Q: What chemical problem does this site on a DUF2147 domain-containing protein from Bacteroidota pose?

A: Its strands and loops mix greasy side chains with charged and polar ones, so a binder must cover the former without stranding the latter away from water. All structures and binding effects discussed here are computed, not measured.

Q: The target sequence is: MKRYLILLLVVFASTATRAQNHADKIIGVWLNEEKTTKIEIFKNGSSYSGKVIWLAQLNDVNGNPRLDKNNPDPDKRNQKILGLTIITGLKYSKNKWSGGSIYGPNRGQYANCSLILKSSGELQITVTKGVFSETKIWTKI

The starting binder, a 66-residue miniprotein, is: MSAEVVRAGQRWLRGYLTPDLDDPELPPRQVELAEALIRYGGTDPERFARYAREMQEFLEREAARQ

Backbone model:
Amino acid sequence: MKRYLILLLVVFASTATRAQNHADKIIGVWLNEEKTTKIEIFKNGSSYSGKVIWLAQLNDVNGNPRLDKNNPDPDKRNQKILGLTIITGLKYSKNKWSGGSIYGPNRGQYANCSLILKSSGELQITVTKGVFSETKIWTKI
Amino acid sequence: MSAEVVRAGQRWLRGYLTPDLDDPELPPRQVELAEALIRYGGTDPERFARYAREMQEFLEREAARQ
Repeated sequence: MKRYLILLLVVFASTATRAQNHADKIIGVWLNEEKTTKIEIFKNGSSYSGKVIWLAQLNDVNGNPRLDKNNPDPDKRNQKILGLTIITGLKYSKNKWSGGSIYGPNRGQYANCSLILKSSGELQITVTKGVFSETKIWTKI
Repeated sequence: MSAEVVRAGQRWLRGYLTPDLDDPELPPRQVELAEALIRYGGTDPERFARYAREMQEFLEREAARQ
């Protein structure tokens, strides 16, 4: 009886550690399908976030850094897109990271997002806003 | 909702996935209709159906111009 309880606790702890280690596999730098943006995915408390760490076109045609000019908060409209955390709130369950929010600076709006890590090592991102959904593939760098 | 309207919404969503690019230039009317479909989907079936028909007609006119 006591030996089975000890084995059960060890198996449970080992299983929880493996699930957490798998959830961390999305940590790193990802290139979007269009090859215009690199996003760093990182752990933020119990969830995963993503920030813009590279832009193919860092500056606008006038040589000025691209800004979050359509942000709904007027006090944030002069912040750079480079360095901006645009993905938040992703939580891992059953081989999927879901419940996330993605911010589109060009829209000044938020949409829902989720991730699946394919066996190929590619990251499938799905963005959903109302009735519309779009899926793209990100590649690890 | 027609396959054409679905594809138009997917093109609109790509703006969330390319934060450093200027959006692909979408006609202002197409953006307006996509936002209306998002607003009324699941909440106002009559307005949703009307805007879905308007988007379909808009896309057909755009296709005829090309």

Suppose the binder carries Trp12→Ala/Asp23→Tyr. Is binding predicted to drop?

A: Yes, it is. In the first helix, Ala12 keeps the backbone hydrogen bond to target Arg107 but loses the indole's packing against Arg107 and Lys129. In the following loop, Tyr23 forfeits a salt bridge to that arginine. Either loss could matter.

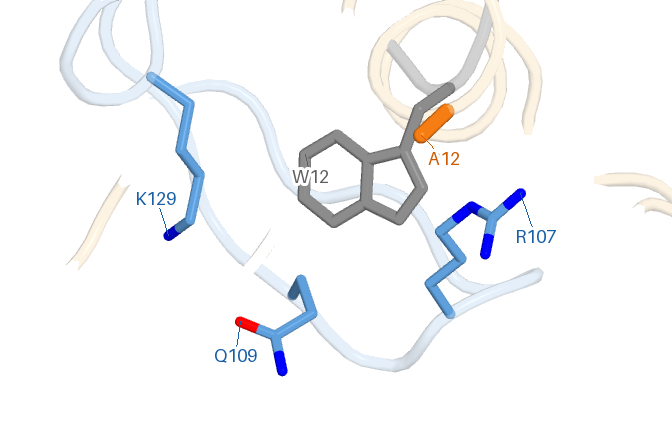
Trp12→Ala near target Arg107 and Lys129, with the old side chain gray, the new one orange and target residues blue. In every panel, a dashed line is a polar contact in that particular model; the text counts only contacts that most of the models share.

Q: Does Leu21→Ala/Leu37→Glu help, or is it a liability?

A: It is a severe predicted liability, leaving no reliable binding arrangement. Loop residue Leu21 rests on target Thr36, and second-helix Leu37 on target Phe132. A charge beside that ring may be costly, though the substitutions are not separated.

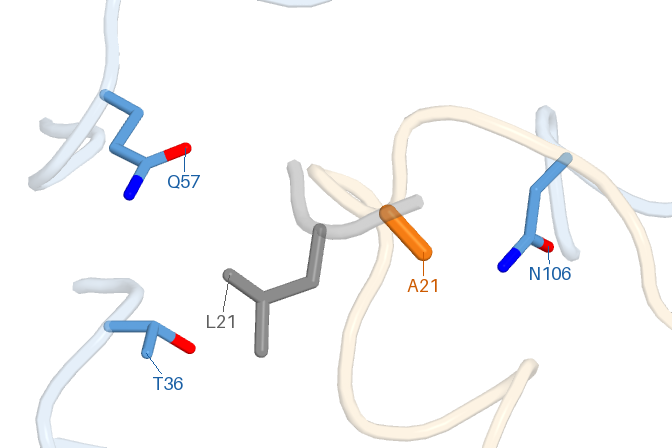
Leu21→Ala with target Thr36, Gln57 and Asn106.

Q: Is predicted binding lower or higher after Met1→Lys/Leu17→Tyr?

A: Much lower, with no convincing complex. Met1 covers target Val131 and Phe132, while loop residue Leu17 meets target Ile125, Val127 and Lys136. Added charge or added bulk could spoil these largely greasy contacts.

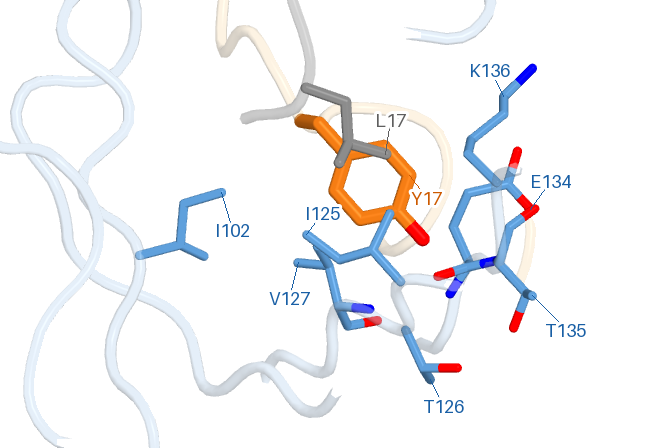
Leu17→Tyr laid onto the earlier pose, near target Ile125, Val127 and Lys136.

Q: Would Thr18→Arg/Asp20→Val bind more tightly or more loosely?

A: Far more loosely, by prediction, and its placement is uncertain. In the starting loop, Thr18 touches target Glu34, and Asp20 hydrogen-bonds to target Thr36 and Thr37. Valine's side chain cannot make those bonds, and arginine may be too large.

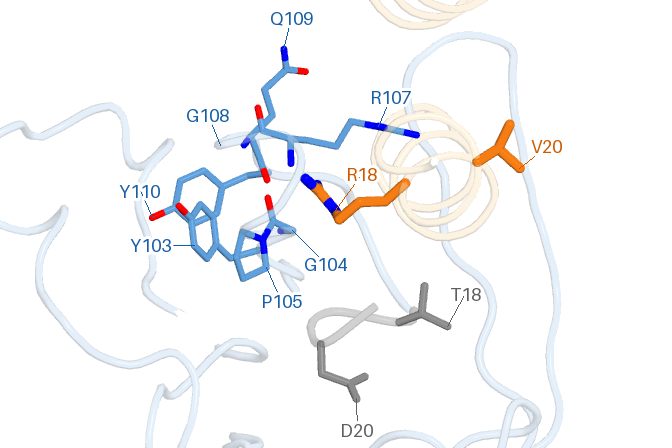
Thr18→Arg/Asp20→Val laid onto the earlier pose, near target Tyr103, Pro105 and Arg107.

Q: After Tyr16→Leu/Gln56→Glu, does the binder hold on more or less avidly?

A: More avidly, the prediction suggests, so this variant replaces the starting design as the reference. Loop residue Leu16 keeps tyrosine's contacts with target Gly104, Arg107, Gln109 and Ala111, but gives up Ile102, Tyr110 and Val127. Binder Trp12 gains packing on target Gln109, and the binder's Gly15 backbone bonds to target Asn106. The smaller residue may let its neighbors settle, although third-helix Glu56, which has no steady contact, could contribute indirectly.

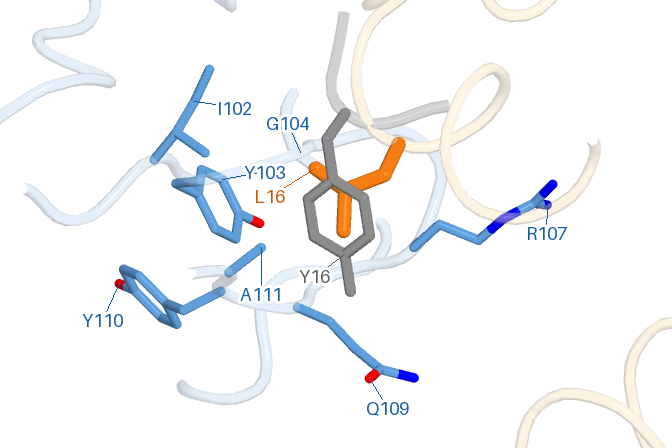
Tyr16→Leu with target Gly104, Arg107, Gln109 and Ala111.

Q: Does Gly9→Ala give the target a stronger partner?

A: No, a weaker one is predicted. The new methyl in the first helix reaches target Phe132, which glycine only grazes, but binder Gln10 loses its packing on target Glu134, and binder Leu16 leaves target Ala111. The methyl may nudge the helix out of place.

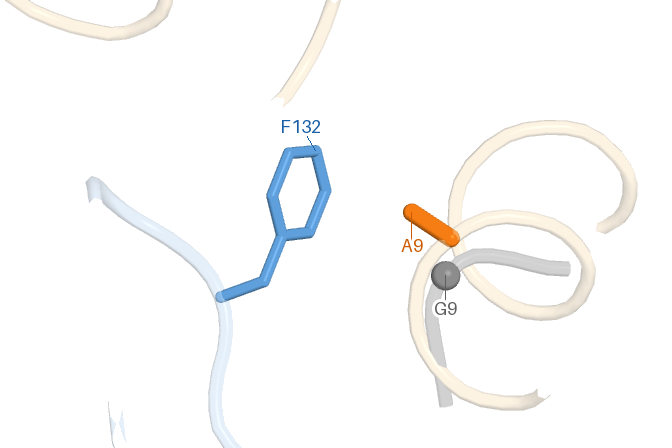
Gly9→Ala beside target Phe132.

Q: Assume Asp20→Asn is introduced. Is binding predicted to fall?

A: No, it stays about level. In the reference, this loop aspartate forms a salt bridge with target Arg66 and a backbone hydrogen bond to target Asn106. Asparagine only brushes them, so those bonds appear dispensable.

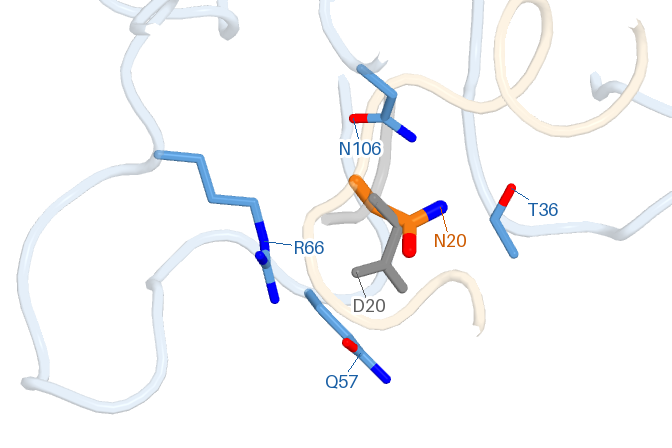
Asp20→Asn with target Thr36, Gln57, Arg66 and Asn106.

Q: Is Leu16→Gln/Leu37→Ile an improvement or a liability?

A: A large predicted liability, with no dependable pose. Glutamine puts a polar amide where leucine packs around target Gly104 and Ala111, while isoleucine changes the shape offered to target Phe132. Either could be responsible.

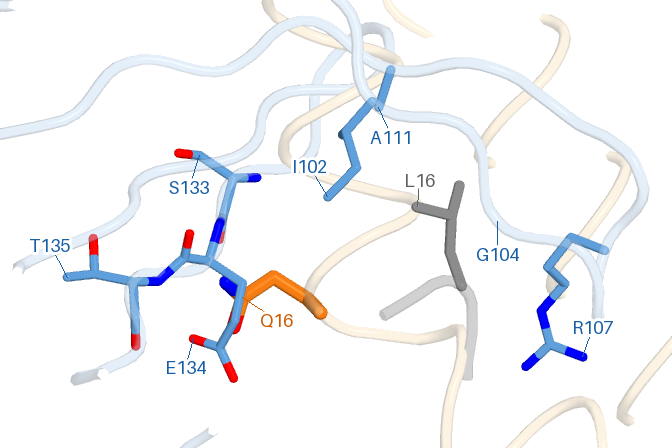
Leu16→Gln laid onto the earlier pose, near target Ile102, Gly104 and Ala111.

Q: Is binding expected to be lower or higher after Leu16→Tyr/Leu21→Glu?

A: Lower. Tyr16 regains target Ile102 and Val127 and hydrogen-bonds to Lys129, while Glu21 reaches target Lys69. However, binder Trp12 loses target Gln109, and binder Gln10 loses its bond to the target's Ser133 backbone. This fits a preference for leucine at 16, without isolating it.

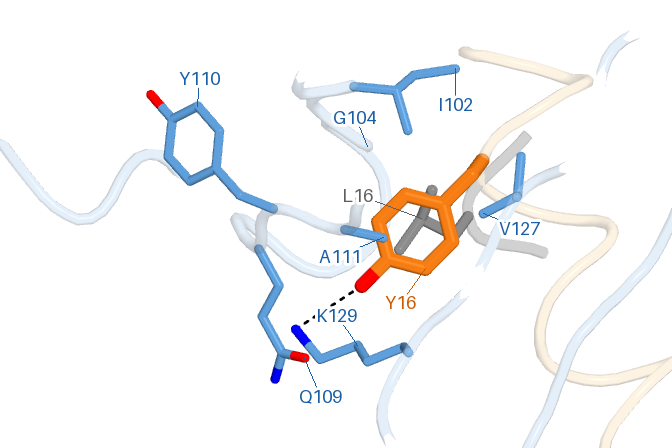
Leu16→Tyr with target Ile102, Val127 and Lys129.

Q: Would Leu13→Tyr/Leu17→Ile bind more tightly or more loosely than the reference?

A: Much more loosely in the model, which finds no trustworthy arrangement. First-helix Leu13 lies against target Phe132, Ser133 and Glu134, and Leu17 against target Val127. A larger ring or an earlier branch may fit these surfaces poorly.

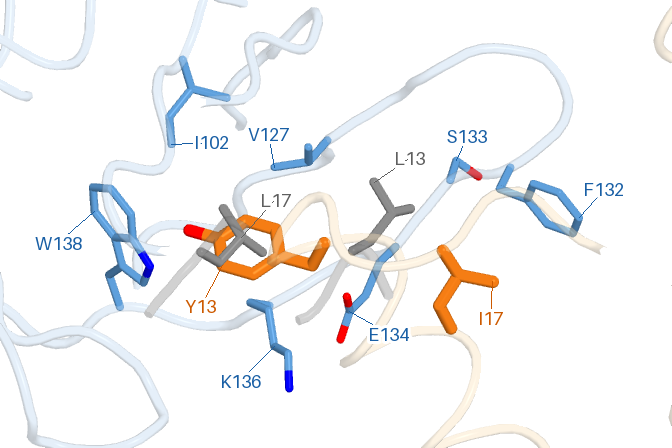
Leu13→Tyr/Leu17→Ile with target Val127, Phe132, Ser133 and Glu134.

Q: After Leu21→Met, is binding more or less avid?

A: Apparently neither, as predicted binding looks unchanged and the reference stays. Leu21 hardly reaches target Arg66, and methionine leans on target Gln57 instead. A flexible greasy chain seems to add little among these polar residues.

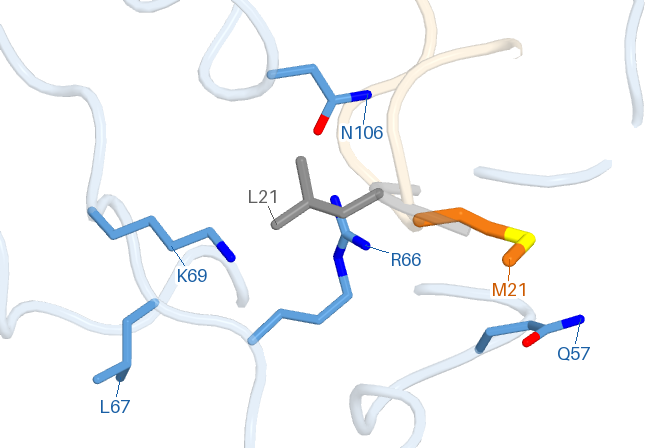
Leu21→Met with target Gln57 and Arg66.

Q: Does Leu16→Thr/Pro19→Ser make a stronger partner?

A: No, a far weaker one is predicted. Thr16 retains only target Gln109, and Ser19 loses proline's packing on target Thr37, Leu55 and Pro105. Both remove nonpolar surface, and serine probably loosens the loop.

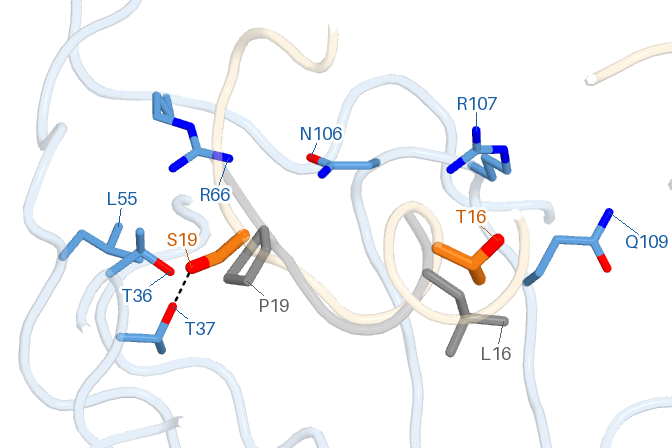
Leu16→Thr/Pro19→Ser with target Thr37, Leu55 and Gln109.

Q: Suppose Asp20→Asn/Phe48→Ile is introduced. Is binding predicted to drop?

A: Yes. Asn20 bonds to the target's Thr36 backbone here, but third-helix Ile48 loses phenylalanine's contact with target Val131. Since Asp20→Asn alone is neutral, losing the ring is the likelier cause.

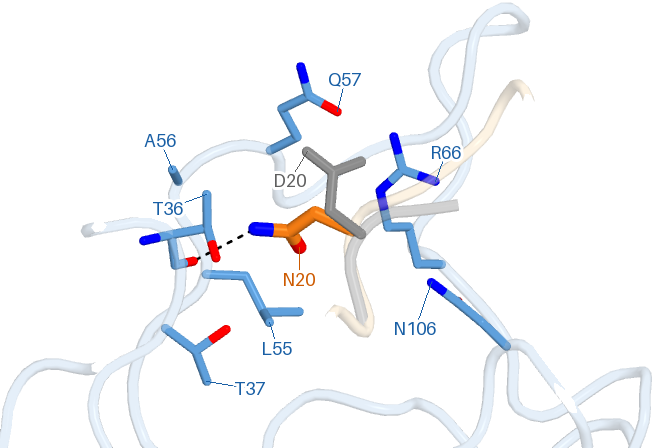
Asp20→Asn with target Thr36, Leu55, Gln57 and Arg66.

Q: Does Leu21→Pro improve binding or harm it?

A: It improves predicted binding and becomes the reference. Where leucine only skims target Arg66, proline packs on target Glu34 and Thr36. Binder Leu16 and Leu17 gain backbone-to-backbone hydrogen bonds with target Asn106, and binder Thr18 bonds to target Thr36. Proline's restricted backbone plausibly sets the loop in a shape that outweighs the packing lost at target Ala111 and Val127.

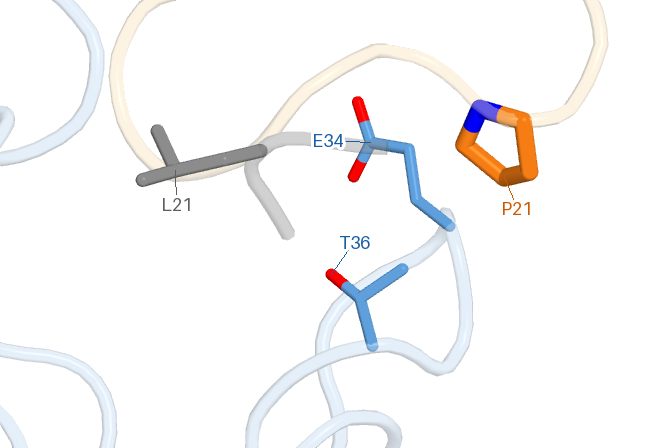
Leu21→Pro near target Glu34 and Thr36, with the old binder laid onto the new pose.

Q: Is predicted binding lower or higher after Trp12→Tyr?

A: Far lower. The pose shifts, and Tyr12 keeps none of tryptophan's contacts with target Arg107, Gln109 and Lys129. Bonds to target Ser133 and Asn106 also vanish. The broad indole seems to anchor the binder against those long side chains in a way tyrosine cannot.

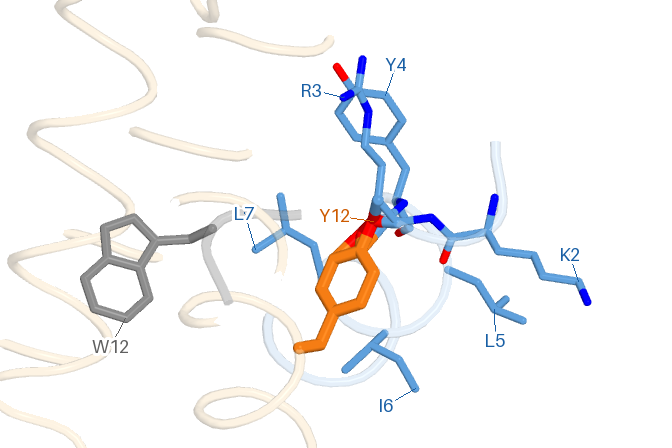
Trp12→Tyr near target Lys2, Arg3 and Tyr4, with the old binder laid onto the new pose.

Q: Would Ile38→Leu bind more tightly or more loosely?

A: More loosely, by prediction. This second-helix residue still meets target Lys129 and Phe132 and adds Gly130, but binder Met1 leaves Phe132, and binder Gln10 loses its bond to target Ser133. The altered branching may disturb the surrounding fit.

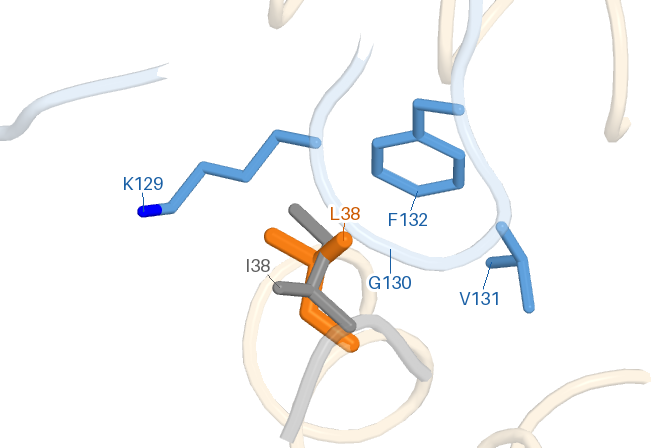
Ile38→Leu with target Lys129, Gly130 and Phe132.

Q: After Asp23→Glu/Glu35→Asp, does the binder hold on more or less avidly?

A: Much less avidly, the model suggests. Position 23 has no steady contact either way, while second-helix Asp35 loses glutamate's hydrogen bond to target Gln109, probably for lack of reach. The Gln10 bond to target Ser133 goes too. Neither substitution is tested alone.

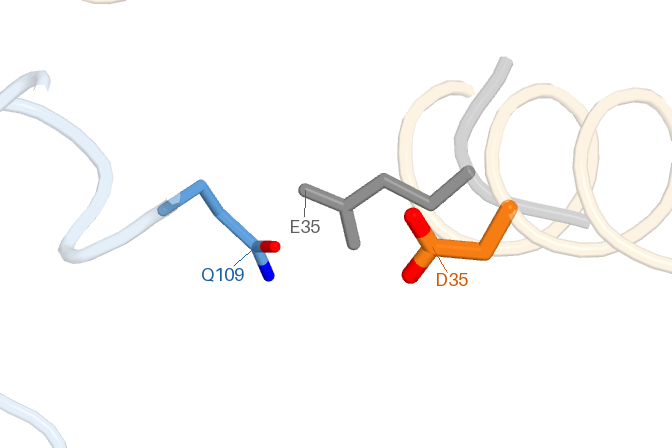
Glu35→Asp beside target Gln109.

Q: Which design is best overall?

A: The one carrying Tyr16→Leu/Leu21→Pro/Gln56→Glu, which has a confidently modelled interface and is predicted to bind far better than the start.

Its sequence is: MSAEVVRAGQRWLRGLLTPDPDDPELPPRQVELAEALIRYGGTDPERFARYAREMEEFLEREAARQ

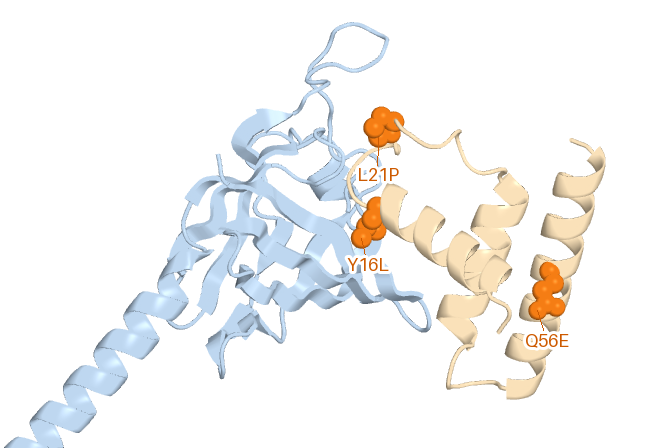
The final complex, with the target pale blue, the binder pale orange and side chains that differ from the start as orange spheres.

Q: What does this target want from a binder?

A: The predictions favor tryptophan at binder position 12, against target Arg107, Gln109 and Lys129, and a nonpolar cluster of binder Met1, Leu13, Leu37, Ile38 and Phe48 around target Val131 and Phe132. They favor a binder loop with leucines at 16 and 17 and prolines at 19 and 21, presenting its backbone to target Asn106. Binder Gln10 and Glu35 supply hydrogen bonds to target Ser133 and Gln109, while position 20 accepts aspartate or asparagine.

Avoid tyrosine at 12, alanine at 9 and leucine at 38. Polar residues at 16, charges in the nonpolar cluster and a shorter acid at 35 also look unfavorable, though that evidence comes from paired substitutions. Here, shape and loop geometry appear to count for more than extra contacts.